Designing an antibody Fv against a TetR/AcrR family regulator

The target is a TetR/AcrR family transcriptional regulator from Gammaproteobacteria, or possibly one domain of it. The site is a helical surface where charged side chains lie among small hydrophobic patches.

Target sequence: MARRNDHSPEQLRALTLTTVTAFLEQQPAADLSLRQAAKLVGYSAGTLINLFGSYSYLLLALNGHTMDEMSGDLSAAMDQASTAKDKLRAMAEQYLAFAQQHPHRWRLVFEHRLAEGETLPDWQQQRIDRLLALVEECMLPLYPDASTTEIQLKIRTVWASVHGIVHLTLEDKLFATPAISGKALIDDLLTRYLPA

Starting antibody Fv: VH: QVQLVQSGAEVKKPGSSVKVSCKASGYGFIHYDISWVRQAPGQGLEYLGIINPYSGKTNYNEKFKGRVTITADKSTSTAYMELSSLRSEDTAVYYCARQYNYYGYGLNDIDVWGQGTMVTVSS VL: DVVMTQSPLSLPVTLGQPASISCRSSQSLLADFGKNALYWFQQRPGQSPRRLIYEASNRDSGVPDRFSGSGSGTDFTLKISRVEAEDVGVYYCMQGIQLPLTFGQGTKLEIK

Backbone model:
Amino acid sequence: MARRNDHSPEQLRALTLTTVTAFLEQQPAADLSLRQAAKLVGYSAGTLINLFGSYSYLLLALNGHTMDEMSGDLSAAMDQASTAKDKLRAMAEQYLAFAQQHPHRWRLVFEHRLAEGETLPDWQQQRIDRLLALVEECMLPLYPDASTTEIQLKIRTVWASVHGIVHLTLEDKLFATPAISGKALIDDLLTRYLPA
Amino acid sequence: QVQLVQSGAEVKKPGSSVKVSCKASGYGFIHYDISWVRQAPGQGLEYLGIINPYSGKTNYNEKFKGRVTITADKSTSTAYMELSSLRSEDTAVYYCARQYNYYGYGLNDIDVWGQGTMVTVSS
Amino acid sequence: DVVMTQSPLSLPVTLGQPASISCRSSQSLLADFGKNALYWFQQRPGQSPRRLIYEASNRDSGVPDRFSGSGSGTDFTLKISRVEAEDVGVYYCMQGIQLPLTFGQGTKLEIK
Repeated sequence: MARRNDHSPEQLRALTLTTVTAFLEQQPAADLSLRQAAKLVGYSAGTLINLFGSYSYLLLALNGHTMDEMSGDLSAAMDQASTAKDKLRAMAEQYLAFAQQHPHRWRLVFEHRLAEGETLPDWQQQRIDRLLALVEECMLPLYPDASTTEIQLKIRTVWASVHGIVHLTLEDKLFATPAISGKALIDDLLTRYLPA
Repeated sequence: QVQLVQSGAEVKKPGSSVKVSCKASGYGFIHYDISWVRQAPGQGLEYLGIINPYSGKTNYNEKFKGRVTITADKSTSTAYMELSSLRSEDTAVYYCARQYNYYGYGLNDIDVWGQGTMVTVSS
Repeated sequence: DVVMTQSPLSLPVTLGQPASISCRSSQSLLADFGKNALYWFQQRPGQSPRRLIYEASNRDSGVPDRFSGSGSGTDFTLKISRVEAEDVGVYYCMQGIQLPLTFGQGTKLEIK
């Protein structure tokens, strides 16, 4: 009872996000609920709703953190390579590595849906834009004459293809051998899709 | 290494406009925002606004809204700030800076500054 | 706008002595995951600002360990354990919680 009143709203928000992030490093999002989050921080579900607006917005805040961390890792991996193709390969390999290191947080980014009537906040759209900007940076030098529509199609084709390989790798659905791995498929994809 | 290199000093008359450039190198230009901050002689730092070079989206300090225009050219990794209807109190050093918004944390970070561009407004 | 208030505005210090600069914000700078959106910059004479401390307490790369930042919420402090001649300049705090980003008035550090 007394400890429930010891946090400011900002402190409780920070505590909740830290605590739930730690949960998702060990446990799948399917085991997480508003009720479970409330238990983990020692507050009521109603308190968390007042704080975040909804369980869906709590998850969106967590996904924003995941996307910021992932963008940083991808950017660092790109900076270690010199050519546009090598940068794109480094980024794709780091995306796979991130998903393998943080599978539950990574899955939540793509499984989370806003409730009916909720809209994507501008700040989350900016995170999406930044991830797409990383791919565009690598793609632009490869296609100097491409129209805006052409480059945007290529960006999404590469992203969707790499994402699919990563997703199937995590689900153990590639039917892989040592020679046919997620990493090998990414390399083959990029070698054949991108110009020589 | 991350570097922001700005255009040279300018002397302008009241009522005119100035456009300062900021060329970025050593990092992925469209992955970070570019903001502009000025410093009048002997004074503190004052934020003008920001651009996301990927989307072209801007946010301007209300004090300067209507007079400031910030743009970016992805192909040259260059941001621009244009200030119109110049007055003598606009005399200042104008800095570009690299800014990143950590929306998962709810915070904004400025980590690298350009060398500054002196703009002098005198009759 | 978030108002940032620094004290003192002028800080004469004897070489080798400690220095302390206070920064107060008009609203909490505590962000998600326990991070404080508070930054310290050093501006040496004739130079552009240089980031010293990010997120209230983390030293930037290449910043000497005699600089330290502390505080949370609305009250923050920059300390220099032993002032050296190269530390002369103006020090600014900045809040990063909302646009427009705003700075303290600056603290001019001088050697007595």

Residues are numbered sequentially along each chain, not by an antibody scheme. All structures and outcomes here are computed, and none is confirmed by experiment. Each trial is compared with the best design so far, called the parent sequence.

1. Under heavy-chain p.Asn101Asp + heavy-chain p.Tyr103Phe + light-chain p.Asp32Arg, the interface is predicted to weaken. In the parent's CDR-H3, Asn101 has a backbone hydrogen bond with target Arg130, and Tyr103 bonds to target Asp68, Gln126 and Arg127. Asp32 in CDR-L1 forms a salt bridge with target Arg13. Reversing that charge may cause repulsion, but the variant has no reliable pose and no single change can be blamed.

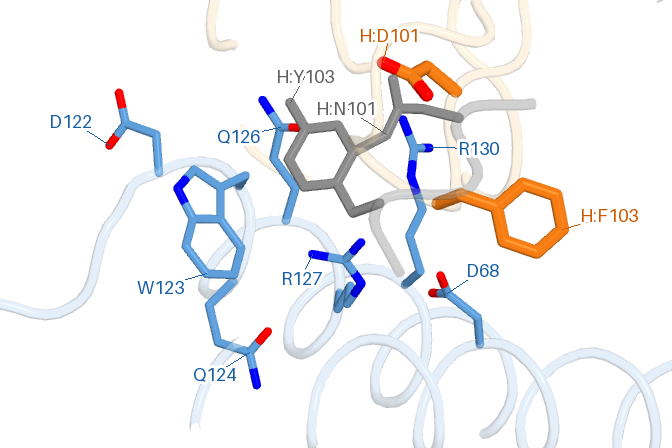
Heavy-chain p.Asn101Asp + p.Tyr103Phe near target Asp68, Gln126, Arg127 and Arg130, with old side chains gray, new ones orange and target residues blue. Dashes in these pictures mark polar contacts in a single prediction; the text counts only contacts that most of the models share.

2. Heavy-chain p.Tyr27Arg + heavy-chain p.Gly28Thr + light-chain p.Phe33His hurts predicted binding. The two CDR-H1 positions only graze target Glu137 in the parent, whereas Phe33 in CDR-L1 rests against target Leu17, Thr18 and His65. A polar histidine may suit that patch less well, though the variant cannot be placed with confidence.

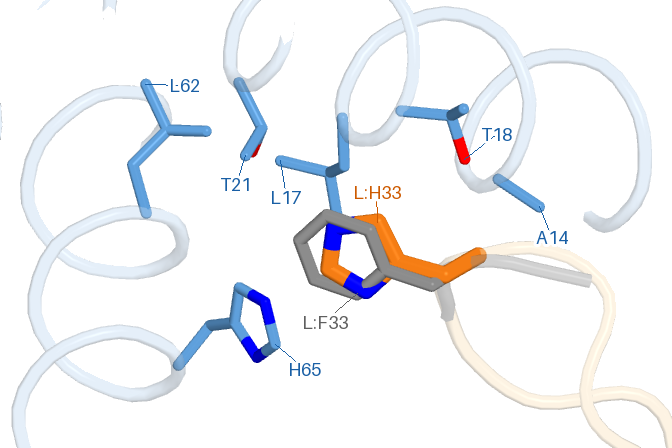
Light-chain p.Phe33His, overlaid on the parent pose, near target Leu17, Thr18 and His65.

3. For modelled binding, heavy-chain p.Tyr27Pro is detrimental. No dependable pose emerges, and the tyrosine's marginal contact with target Glu137 explains little. Since both variants lacking Tyr27 fare worse, it may help shape CDR-H1.

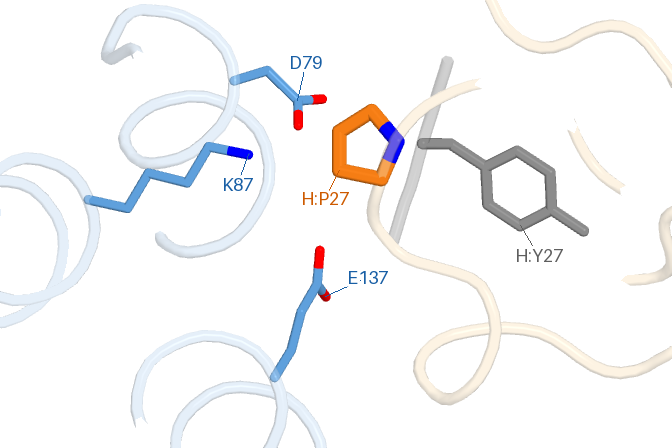
Heavy-chain p.Tyr27Pro, overlaid on the parent pose, near target Asp79, Lys87 and Glu137.

4. With heavy-chain p.Gly104Thr + light-chain p.Ser28His + light-chain p.Phe33Trp, computed binding is down against the parent sequence. Beforehand, Gly104 has a backbone hydrogen bond with target Asp68, Ser28 lies against target Glu10, and Phe33 covers target Leu17. Every replacement is larger, so crowding is plausible, but the new pose is too uncertain to tell.

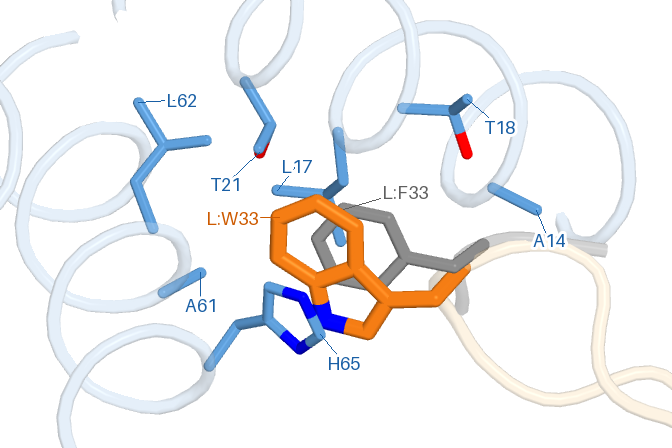
Light-chain p.Phe33Trp near target Leu17, Thr18 and His65.

5. The light-chain p.Ala31Gly variant is predicted to bind about as well as the parent sequence. Either residue at this CDR-L1 position only brushes target Ala14, so the methyl group seems dispensable. The starting design remains the parent.

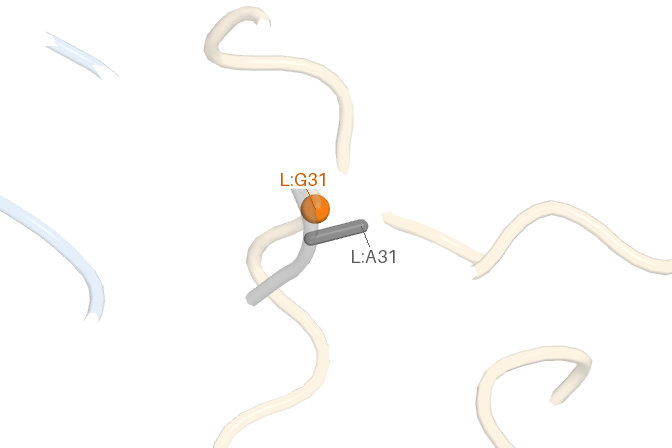
Light-chain p.Ala31Gly, with no target residue close enough to draw.

6. With heavy-chain p.Ile34Met, predicted binding goes up, and the change is carried forward. Neither side chain at this CDR-H1 position keeps steady contact with the target, so contacts do not explain the gain.

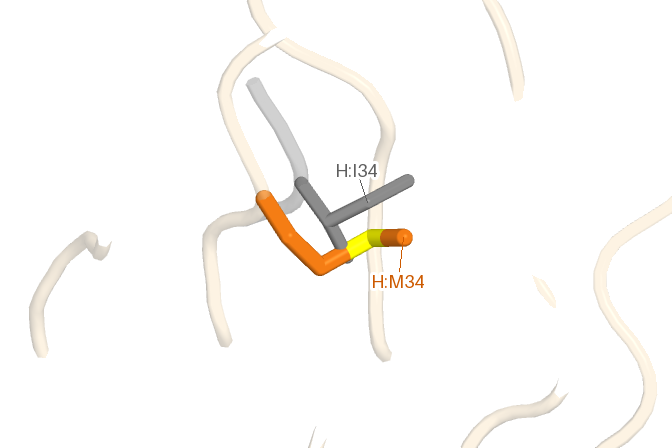
Heavy-chain p.Ile34Met, with no target residue within drawing range.

7. Under heavy-chain p.Asn101Glu, the interface is expected to become much weaker. Asn101 has a backbone hydrogen bond with target Arg130, while the glutamate variant finds no convincing pose. Adding an acid near an arginine looks attractive, but this parent sequence does not accommodate it, for reasons the contacts leave open.

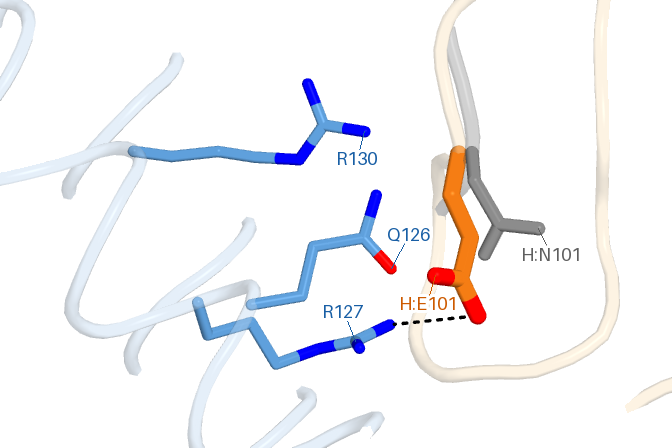
Heavy-chain p.Asn101Glu near target Gln126, Arg127 and Arg130.

8. For predicted binding, heavy-chain p.His31Arg is strongly beneficial, and it enters the parent sequence. The CDR-H1 histidine rests on target Arg130 and Leu134. Arginine keeps the Leu134 contact and forms salt bridges with target Asp79 and Glu137, so its reach and positive charge probably explain the gain. At target Arg130, heavy-chain Tyr100 gains a hydrogen bond while heavy-chain Asp33 loses its salt bridge.

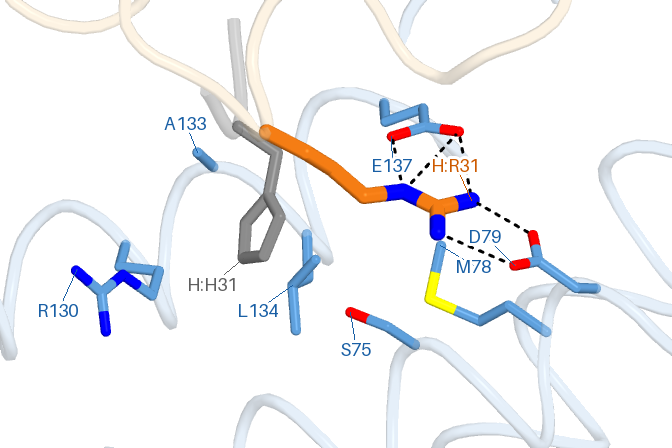
Heavy-chain p.His31Arg near target Asp79, Arg130, Leu134 and Glu137.

9. Heavy-chain p.Tyr105Ser neither helps nor hurts modelled binding appreciably and is not kept. This CDR-H3 position trades a glancing contact with target Arg127 for one with target Asp68, and heavy-chain Asp33 regains its salt bridge to target Arg130. The aromatic ring appears unnecessary here.

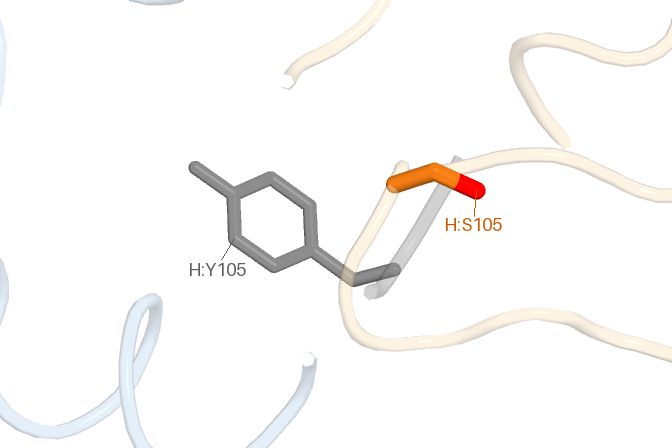
Heavy-chain p.Tyr105Ser, with the parent overlaid on the new pose and no target residue near enough to draw.

10. With heavy-chain p.Asn101Glu + heavy-chain p.Tyr105His + light-chain p.Ala31Gly, computed binding is up, and all three changes are kept. Glu101 retains the backbone hydrogen bond with target Arg130 and adds both a backbone bond and a salt bridge with target Arg127. His105 skims target Arg13 and Arg127, and Gly31 brushes target Ala14 as alanine does. Heavy-chain Asp33 gains a hydrogen bond to target Gln126, while heavy-chain Tyr100 loses its bond to target Arg130. The same glutamate is very costly in trial 7, so context evidently matters. Heavy-chain Arg31 or the accompanying changes may make the difference, but no variant separates these possibilities.

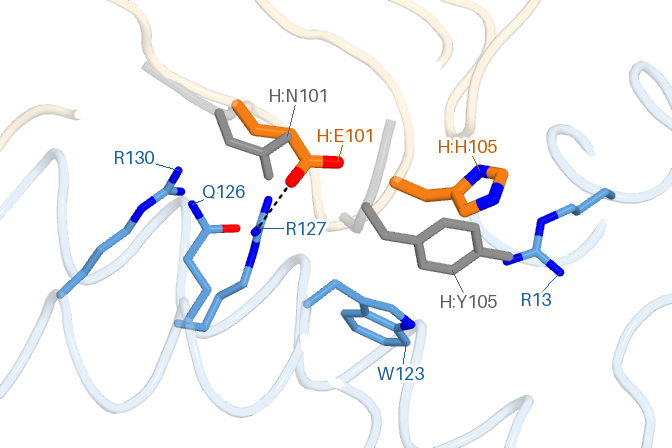
Heavy-chain p.Asn101Glu + p.Tyr105His near target Arg13, Arg127 and Arg130.

11. The heavy-chain p.Tyr102Phe variant is modelled as about as good a binder as the parent sequence, which stays. Both CDR-H3 rings touch target Asp68 and Arg127 only lightly, suggesting that the hydroxyl adds little.

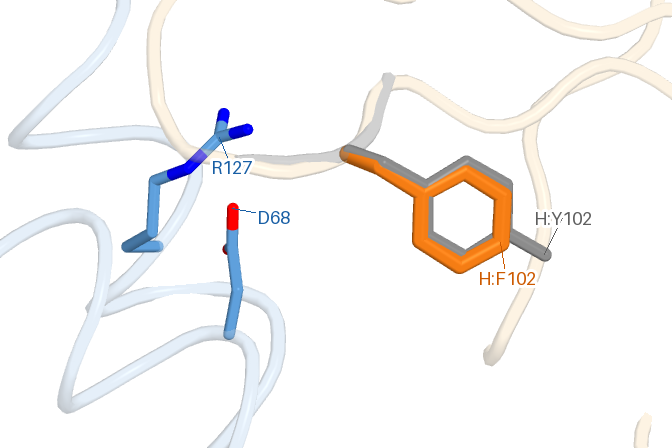
Heavy-chain p.Tyr102Phe near target Asp68 and Arg127.

12. With light-chain p.Ser28Lys + p.Asp32Gln + p.Gly34Met, predicted binding goes down, and the changes are dropped. In CDR-L1, position 28 exchanges packing against target Glu10 for a faint contact with target Ser8. Gln32 stays on target Leu17 but lacks aspartate's salt bridge to target Arg13. Met34 settles against target Gln11 and Ala14, where glycine hardly reaches. Hydrogen bonds from heavy-chain Asp33 to target Gln126 and from heavy-chain Glu101 to target Arg127 also disappear. The polar losses may outweigh the added packing.

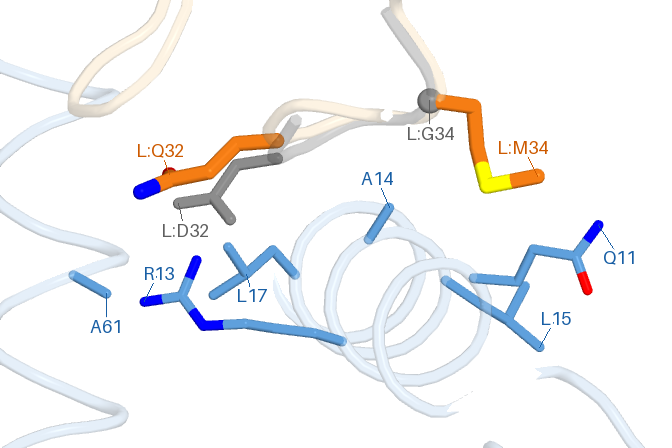
Light-chain p.Asp32Gln + p.Gly34Met near target Gln11, Arg13, Ala14 and Leu17.

13. Under heavy-chain p.Ile30Thr + p.Met34Ile + p.Tyr54Ile, the interface is predicted to strengthen, giving a new parent sequence. In CDR-H1, Ile30 lies against target Ala133, Glu136 and Glu137, whereas Thr30 just grazes Ala133. Position 34 reverts to isoleucine, still without steady contact. In CDR-H2, Ile54 keeps target Asp129 and Ala133, leaves Leu132 and Glu136, and picks up Arg130. Heavy-chain Tyr100 regains its hydrogen bond to target Arg130, and heavy-chain framework Lys74 loses its salt bridge to target Glu136. Smaller side chains may let these loops sit better, though the credit cannot be divided.

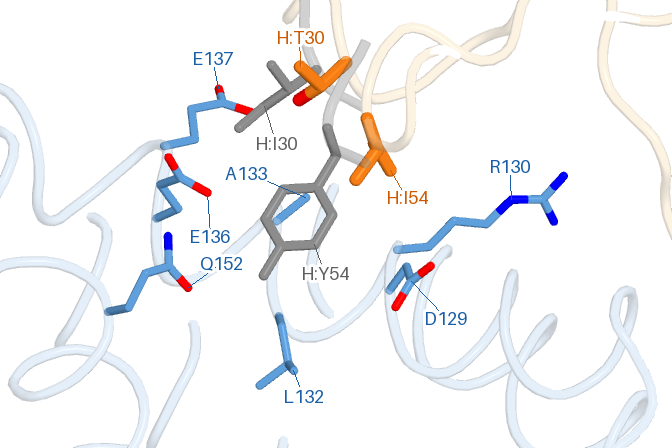
Heavy-chain p.Ile30Thr + p.Tyr54Ile near target Asp129, Arg130, Ala133 and Glu136.

14. Light-chain p.Ile97Arg does little to help or hurt computed binding and is left out. Neither CDR-L3 residue engages the target steadily. A hydrogen bond that heavy-chain His105 makes to target Arg13 in the parent disappears at no evident cost.

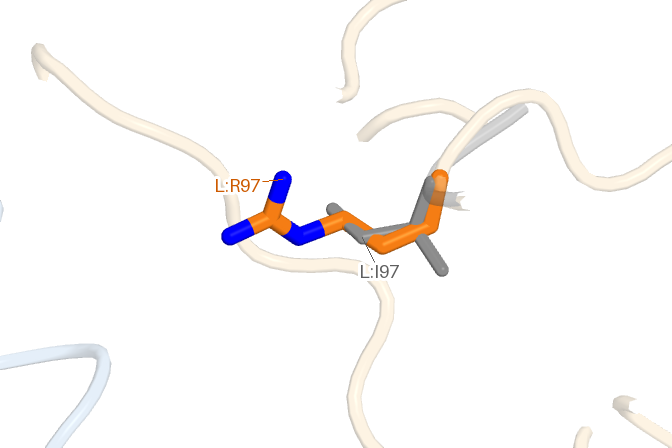
Light-chain p.Ile97Arg, with no target residue close enough to show.

15. For predicted binding, heavy-chain p.Gly28Phe + p.Thr30Asp + p.Tyr102Trp is detrimental, so the parent sequence stands. All three original residues make only light contact. Phe28 now covers target Ala133, Glu136, Glu137 and Leu140, and Trp102 leans on target Asp68, but Asp30 puts a negative charge beside target Glu136. Heavy-chain Ile54 also loses its packing against target Arg130 and Ala133. Repulsion and this loss may outweigh the new aromatic contacts.

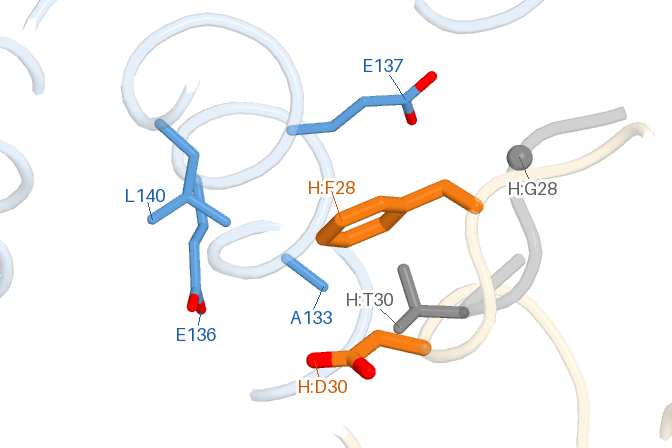
Heavy-chain p.Gly28Phe + p.Thr30Asp near target Ala133, Glu136, Glu137 and Leu140.

16. With heavy-chain p.Thr30Met, modelled binding is essentially flat, and threonine stays. Despite its length, methionine makes the same slight contact with target Ala133.

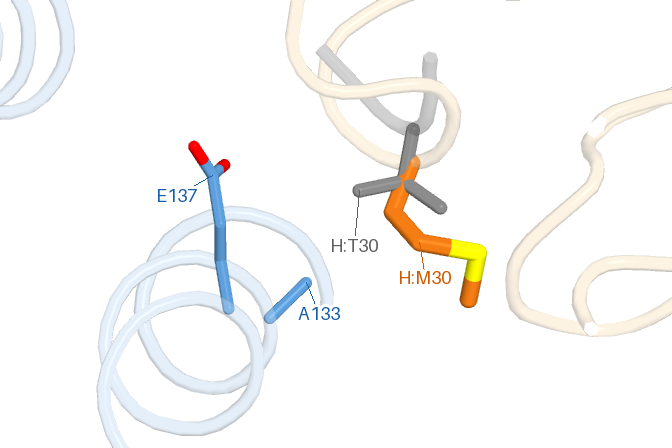
Heavy-chain p.Thr30Met near target Ala133 and Glu137.

The best design overall comes from trial 13. It has a confidently modelled interface and is predicted to bind far better than the start. It carries heavy-chain p.Ile30Thr + p.His31Arg + p.Tyr54Ile + p.Asn101Glu + p.Tyr105His, together with light-chain p.Ala31Gly.

Final sequence: VH: QVQLVQSGAEVKKPGSSVKVSCKASGYGFTRYDISWVRQAPGQGLEYLGIINPISGKTNYNEKFKGRVTITADKSTSTAYMELSSLRSEDTAVYYCARQYEYYGHGLNDIDVWGQGTMVTVSS VL: DVVMTQSPLSLPVTLGQPASISCRSSQSLLGDFGKNALYWFQQRPGQSPRRLIYEASNRDSGVPDRFSGSGSGTDFTLKISRVEAEDVGVYYCMQGIQLPLTFGQGTKLEIK

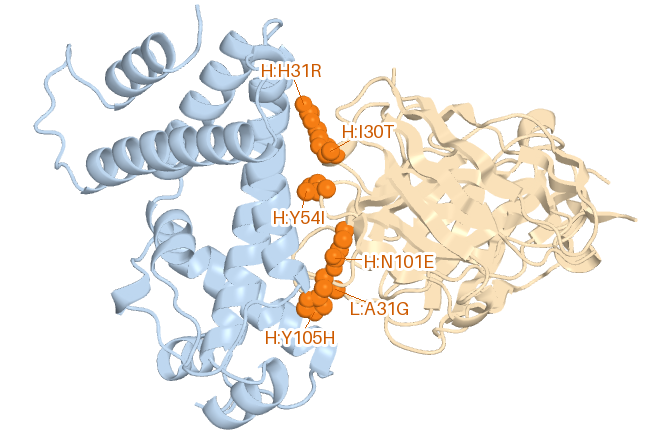
The final complex, with the target pale blue, the binder pale orange and side chains that differ from the start as orange spheres.

Against this target, the predictions favor matched charges alongside hydrophobic packing. The clearest case is arginine at heavy-chain 31, reaching target Asp79 and Glu137. In CDR-H3, Tyr100 engages target Arg130, while Tyr103 and Gly104 make backbone hydrogen bonds with target Asp68 and Arg127, respectively. Heavy-chain Glu101 pairs with target Arg127, but is favored only alongside other changes. Isoleucine at heavy-chain 54 and threonine at 30 are likewise supported only in combination, and uncharged methionine serves about as well at 30. On the light chain, the favored designs keep an acid at 32 for target Arg13 and phenylalanine at 33 for target Leu17, Thr18 and His65, although neither position is tested alone.

The predictions discourage proline at heavy-chain 27 and, less certainly, an acid at heavy-chain 30 or loss of the acid at light-chain 32. They also give no reason to add bulk simply to touch more of the target.